# Designing a minibinder for a PPPDE domain surface

A surface made of charged side chains and exposed backbone poses a chemical problem: water already satisfies its polar groups, so a binder must compensate for the water it displaces. Here such a site lies on a PPPDE domain-containing protein from Polyporales, and the binder is a helical protein of 93 residues.

Target sequence: MANVGVYTLQVTQSWRGKDAYGNIFPLHWALTIRTSGSDARPIGKIYNAAGNIDTFFYETLSDAPLTNSNWRGDLKVGNIPADALPAMERILEGEVPVVRNNYNWNCQNWVWSALRRLRQKGFNISPTTWDSLVSDMNSLLDAWESGDI

Starting binder: SSAQDEADSNLNKPQAEALSRELVEEIIAAGKAGDEDAYFDLVKRLRKVLRNLTPKEKAKLAAELLAQLQRQEKPYLFPEAIDLLERIVKKGQ

Here is the predicted structure of the unmutated complex.
Amino acid sequence: MANVGVYTLQVTQSWRGKDAYGNIFPLHWALTIRTSGSDARPIGKIYNAAGNIDTFFYETLSDAPLTNSNWRGDLKVGNIPADALPAMERILEGEVPVVRNNYNWNCQNWVWSALRRLRQKGFNISPTTWDSLVSDMNSLLDAWESGDI
Amino acid sequence: SSAQDEADSNLNKPQAEALSRELVEEIIAAGKAGDEDAYFDLVKRLRKVLRNLTPKEKAKLAAELLAQLQRQEKPYLFPEAIDLLERIVKKGQ
Repeated sequence: MANVGVYTLQVTQSWRGKDAYGNIFPLHWALTIRTSGSDARPIGKIYNAAGNIDTFFYETLSDAPLTNSNWRGDLKVGNIPADALPAMERILEGEVPVVRNNYNWNCQNWVWSALRRLRQKGFNISPTTWDSLVSDMNSLLDAWESGDI
Repeated sequence: SSAQDEADSNLNKPQAEALSRELVEEIIAAGKAGDEDAYFDLVKRLRKVLRNLTPKEKAKLAAELLAQLQRQEKPYLFPEAIDLLERIVKKGQ
């Protein structure tokens, strides 16, 4: 039997456009798990901090498309047993803070805090530093721009 | 398939260029037929085949293929292929 009942946890990033001065907004990050669909059109679960600086809230989606025209890559960060998924979801909802009215905080900080908390709670999350995570996500953006992904 | 992925990743320049042109013809046919699964698979395969080329070679060929798609009667049938090729052309500038 193959690895039945184990999901791959990813960080997925999405293009958000540019501000009024032409500066690129930080890409949106979310935690994602593919549950169905195809390689070309994956479907699954999305966990993220949605909204903006004054309205951030924890958002979950099920049976959602994991790619769209704004998709800019995903990075494998762990493996989650299917029977541990409810526990993971309780941690993301209840133990990873969502911060408002702090210009040094956005959805990327939420994802970083979520990964650290999950690893602390014993989930199989790849060890990494913030700098390495940022570097890996930037490499995915470069790959997308090159047409490699 | 894994065998096709390996073959598509081990092409010289003339092979990669020839296959890329062939794939664009197939993309056009699939888009016109409304065969979404074939269309997406072909765009994915085109992306892999183009990786065999240097950035300059890729951009030159992408400009040719983009023009071919844009000259079609209904270019809006091929948005993912056009987007891919536009990115490659822009990157090569």

All structures and outcomes here are computed predictions, untested by experiment.

The site comprises a target loop, S38 to R41, and a helix end, W144 to S146, that runs into a tail, G147 to I149. Binder helix 3 spans loop and tail, while helices 4 and 5 meet the helix end and tail. Each design makes one replacement in the best design so far, and only improvements are carried forward.

## Helix 3 between tail and loop

Swapped into the starting binder, R51K impairs predicted binding. Binder R51, on helix 3, lies against target D148 and hydrogen-bonds to its backbone. With lysine, the binder cannot be placed reliably. The charge is conserved, so arginine's reach or its broad guanidinium group probably matters.

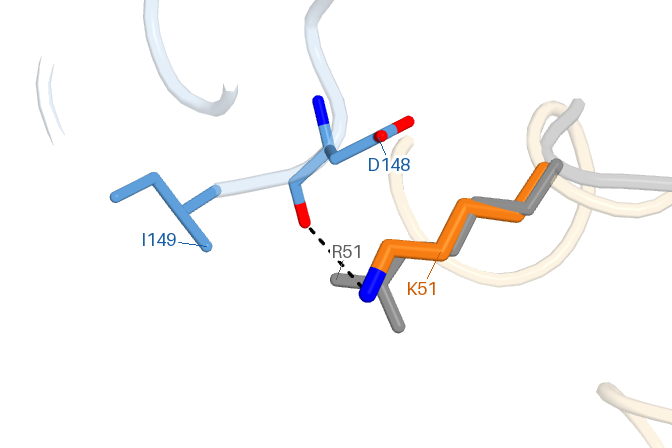
R51K near target D148 and I149, with the old side chain in gray, the new one in orange and target residues in blue. Here and below, any dashes link polar atoms that lie close in one sampled model; only those that persist from model to model count as bonds in the text.

Computationally, the binder carrying K44Y binds far more favorably than the starting binder. On helix 3, a salt bridge to target D39 gives way to a tyrosine resting against D39 and A40. A ring covering the loop may be worth more than an exposed ion pair that competes with water.

Elsewhere, binder R47 gains a hydrogen bond to the target D148 backbone, binder K91 settles against target S146, and binder D5 approaches the like-charged target D39. Binder K58 loses its hydrogen bond to target S146, and binder I88 draws back from target G147. K44Y is carried forward.

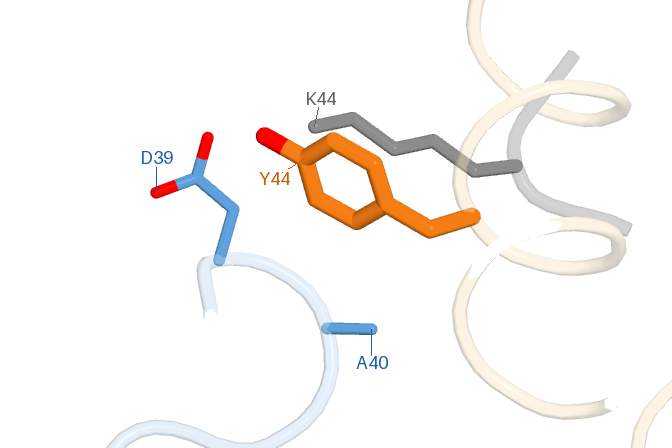
K44Y beside target D39 and A40.

## Helix 5 and the scaffold behind the interface

After I88L, the binder is predicted to hold the target far more loosely than the best design so far does. Either side chain at this helix 5 position only grazes target S146 and G147. Although binder K58 regains its hydrogen bond, binder R47 loses its hold on target D148, and binder L84 its contact with G147. Moving the side chain's branch point may disturb how neighboring residues are seated.

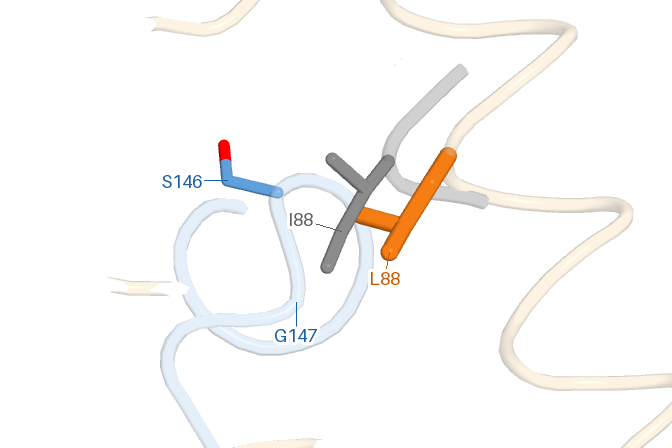
I88L beside target S146 and G147.

For L19M, predicted affinity shows no real departure from the best design so far. Neither residue at this helix 2 position makes lasting contact with the target, and the scaffold seems to tolerate either nonpolar side chain. Leucine stays.

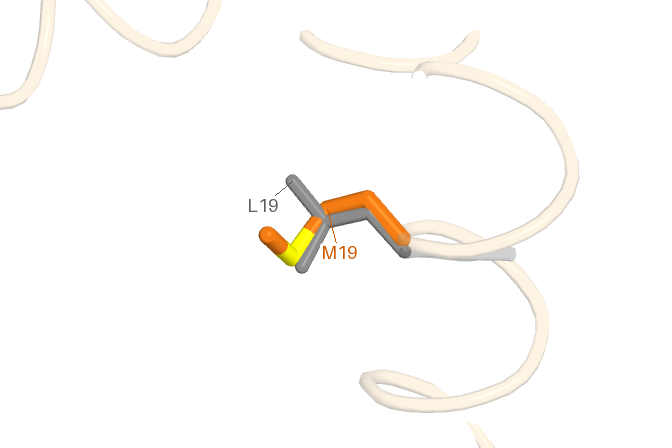
L19M, with no target residue close enough to be drawn.

The next design examines R87K, which greatly diminishes modelled binding. Binder R87, on helix 5, rests on target W144 and hydrogen-bonds to its backbone, whereas the lysine design finds no dependable position. Helix ends expose carbonyl oxygens, which arginine probably engages better than the shorter lysine can.

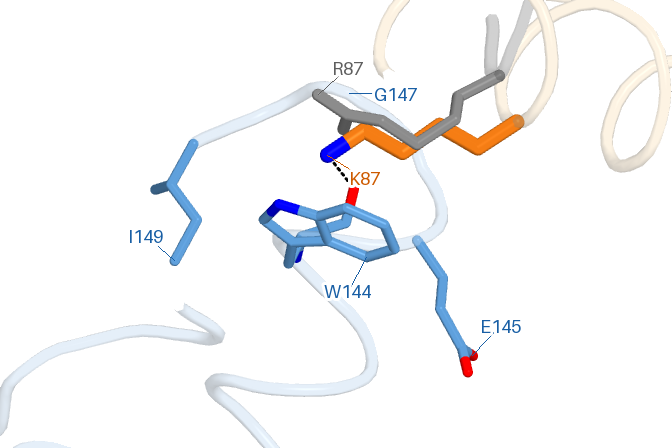
R87K with target W144, E145, G147 and I149.

## Around target R41 and G147

Introduced into the best design so far, E36T weakens predicted binding. Binder E36, on helix 3, forms a salt bridge with target R41, which the short, neutral threonine scarcely reaches. Binder I88 regains contact with target G147, apparently too little to offset the lost charge pair.

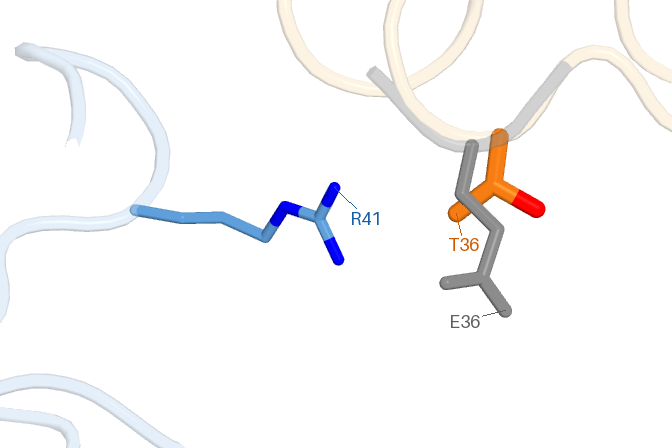
E36T beside target R41.

The binder carrying D41W is computed to bind far less favorably than the best design so far. Binder D41, on helix 3, only brushes target S38 and A40, and tryptophan brushes A40 alone. These marginal contacts do not explain so large a loss.

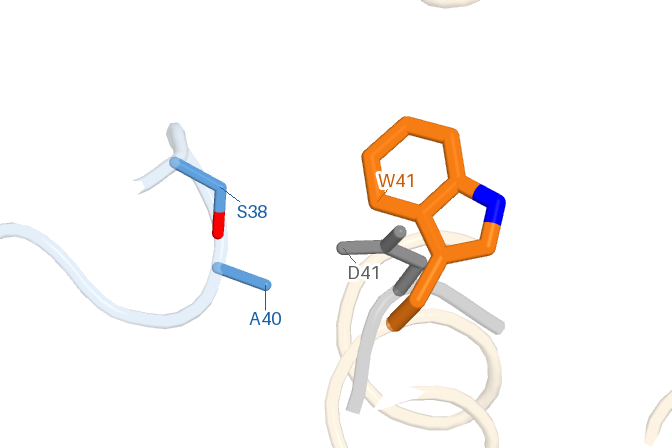
D41W near target S38 and A40.

After L84E, the expected hold on the target is much looser than that of the best design so far. Binder L84, on helix 5, sits against target G147, and with glutamate no clear binding arrangement emerges. Glycine lets a nonpolar group approach the backbone closely, and a carboxylate there would probably shed water without finding a partner.

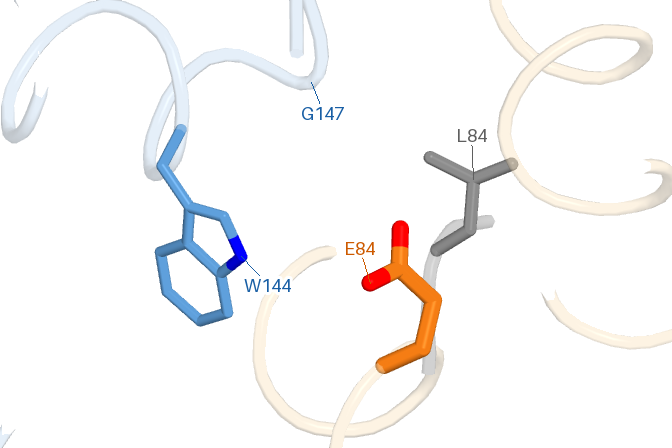
L84E with target W144 and G147.

For D37W, predicted affinity declines steeply from the best design so far. Binder D37, on helix 3, joins E36 in pairing with target R41. Tryptophan leaves the binder's placement uncertain, and either the lost charge or the added bulk could be responsible.

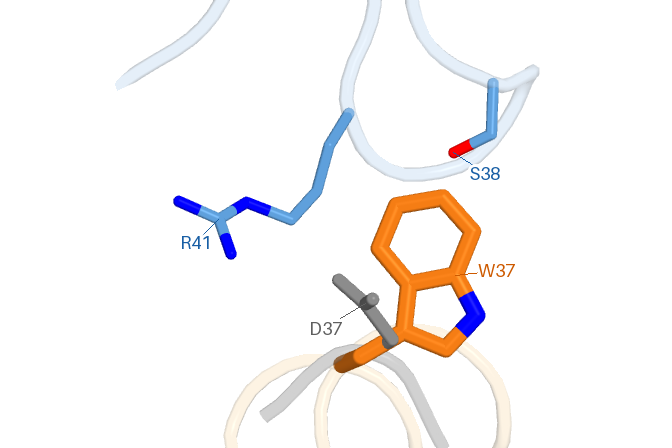
D37W near target S38 and R41.

Here F40I is examined, and computed binding is sharply reduced. Binder F40, on helix 3, lies against target R41, but the isoleucine design yields no trustworthy complex. An aromatic face suits arginine's flat, positive end group, which suggests that nonpolar character alone is insufficient here.

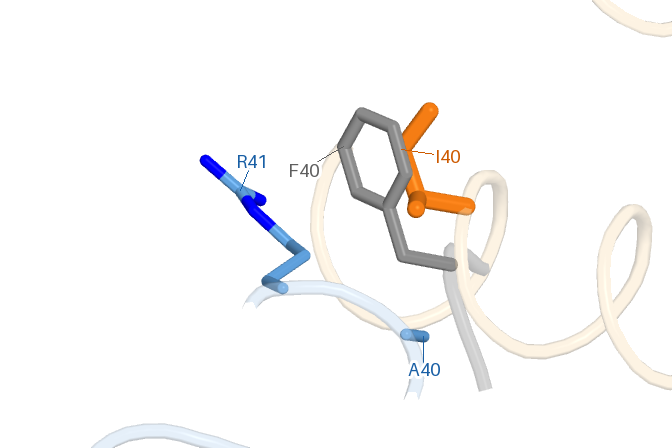
F40I beside target A40 and R41.

Placed in the best design so far, I88S severely impairs predicted binding. Binder I88 makes only glancing contact with target S146 and G147, yet with serine the binder has no well-defined position. A small polar group may leave a gap in the packing around helix 5.

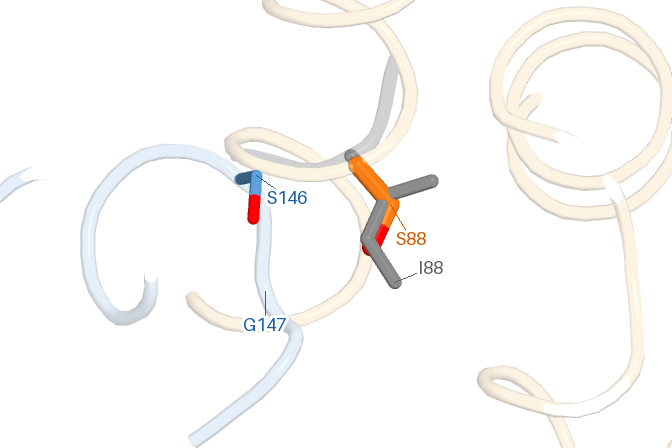
I88S beside target S146 and G147.

Computationally, the I88K design binds much less favorably than the best design so far. Lysine offers length and charge where isoleucine skims target S146 and G147, and the complex is again uncertain. Since leucine, serine and lysine all fall far short, isoleucine's particular branched shape appears to matter.

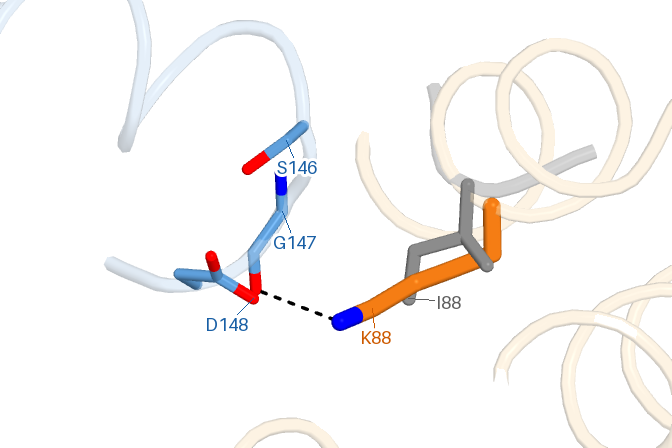
I88K with target S146, G147 and D148.

## The target's tail and an outlying binder loop

After R47M, the binder is predicted to hold the target more tightly than the best design so far does. Binder R47, on helix 3, runs along target G147, D148 and I149 and hydrogen-bonds to the D148 backbone. Methionine keeps only the packing against D148 and I149, while binder K58 recovers its hydrogen bond to target S146 and binder I88 closes onto G147. A flexible nonpolar chain plausibly suits I149 and lets the tail settle against its other partners. R47M is carried forward with K44Y.

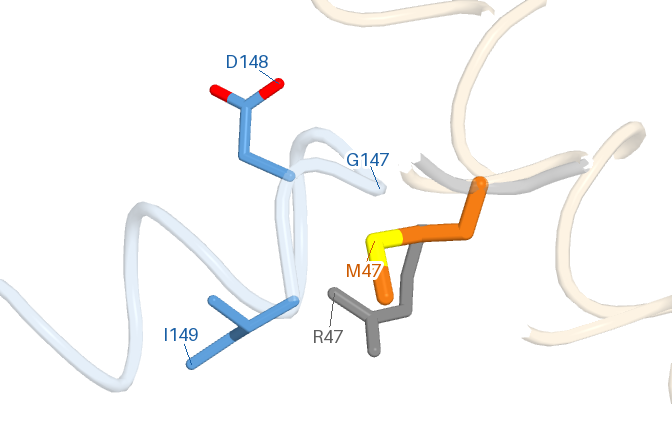
R47M with target G147, D148 and I149.

For R51F, expected affinity falls far below that of the best design so far. Binder R51 still donates a hydrogen bond to the target D148 backbone, and the phenylalanine design cannot be positioned with confidence. The ring has no donor, which, together with the lysine result, points to a need for arginine's hydrogen-bonding geometry.

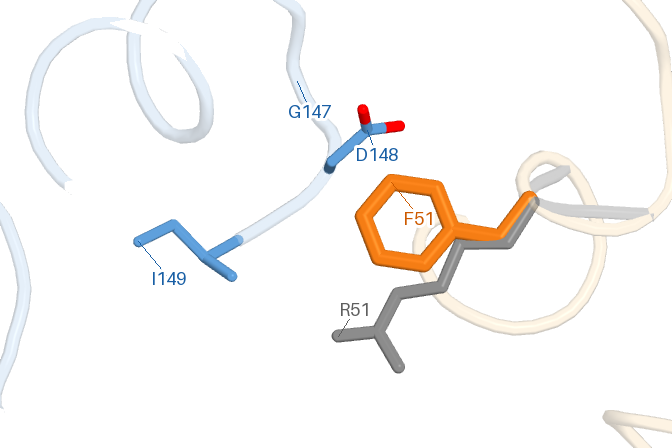
R51F laid onto the earlier design's pose, with target G147, D148 and I149.

The next design examines K58I, which greatly weakens modelled binding. From helix 4, binder K58 hydrogen-bonds to the target S146 backbone and forms a salt bridge with target D148. Isoleucine can do neither, and no reliable complex emerges. Lysine probably serves to hold the helix end and tail at once.

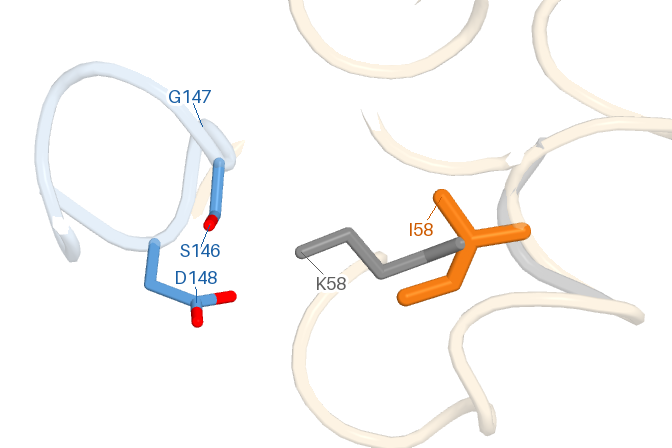
K58I laid onto the earlier design's pose, with target S146, G147 and D148.

Swapped into the best design so far, L11M boosts predicted binding. The position lies in a binder loop, and neither side chain touches the target consistently, so the contacts do not explain the gain. L11M is carried forward.

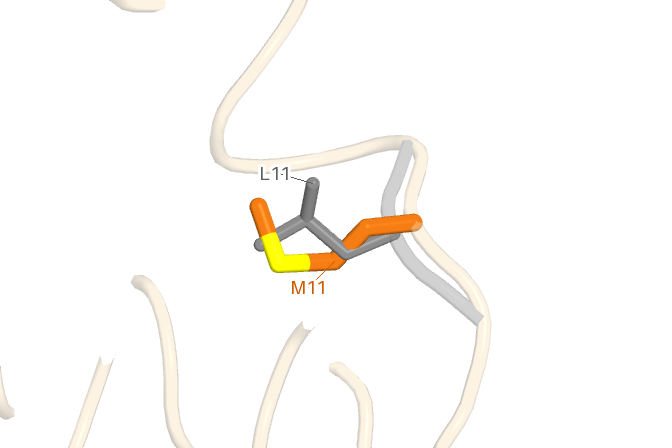
L11M, with no target residue close enough to be drawn.

The binder carrying M47Q is computed to bind far less favorably than the best design so far. Binder M47 rests against target D148 and I149. Glutamine keeps those contacts, reaches target G147, and hydrogen-bonds to the G147 and I149 backbone. Both glutamine and arginine bond to the tail yet fare worse than methionine, suggesting that these bonds do not repay the cost of stripping water from a polar side chain. Methionine stays.

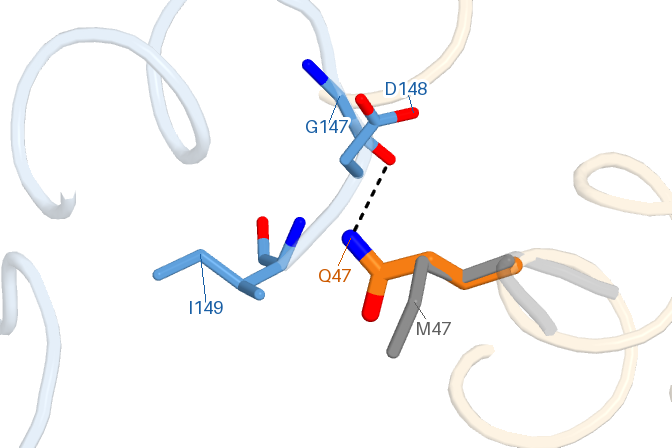
M47Q with target G147, D148 and I149.

## The interface as a whole

The best design overall carries L11M, K44Y and R47M. It is predicted to bind far better than the starting binder, with a confidently modelled interface.

Final binder: SSAQDEADSNMNKPQAEALSRELVEEIIAAGKAGDEDAYFDLVYRLMKVLRNLTPKEKAKLAAELLAQLQRQEKPYLFPEAIDLLERIVKKGQ

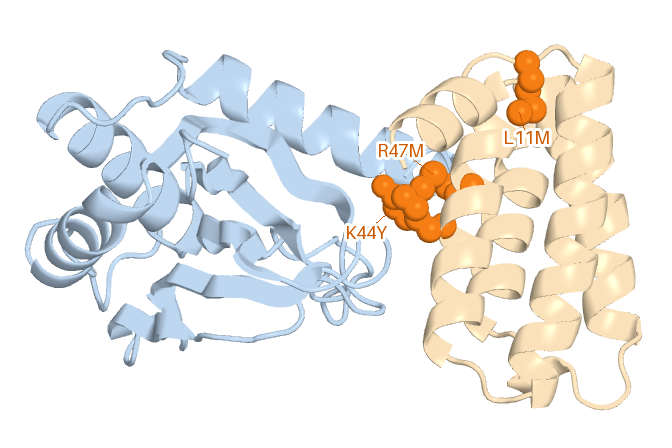
The final complex, with the target in pale blue, the binder in pale orange and side chains that differ from the start as orange spheres.

At the target loop, the predictions favor surrounding R41 with the binder's acidic E36 and D37 and aromatic F40, and covering target D39 and A40 with binder Y44. At the helix end and tail, they favor long, positive donors that reach the backbone: binder R51, K58 and R87. Between these, they favor nonpolar packing, with binder M47 against target D148 and I149, and binder L84 and I88 against target G147. Methionine is also preferred at binder position 11, for reasons that remain unclear.

On the binder, the predictions argue against removing the loop-facing acids at 36 and 37 or the ring at 40, placing tryptophan at 41, making 51 or 58 nonpolar, and putting polar side chains at 47, 84 or 88. Even lysine for arginine at 51 or 87, or leucine for isoleucine at 88, lowers predicted binding, so side-chain shape deserves as much care as chemical class.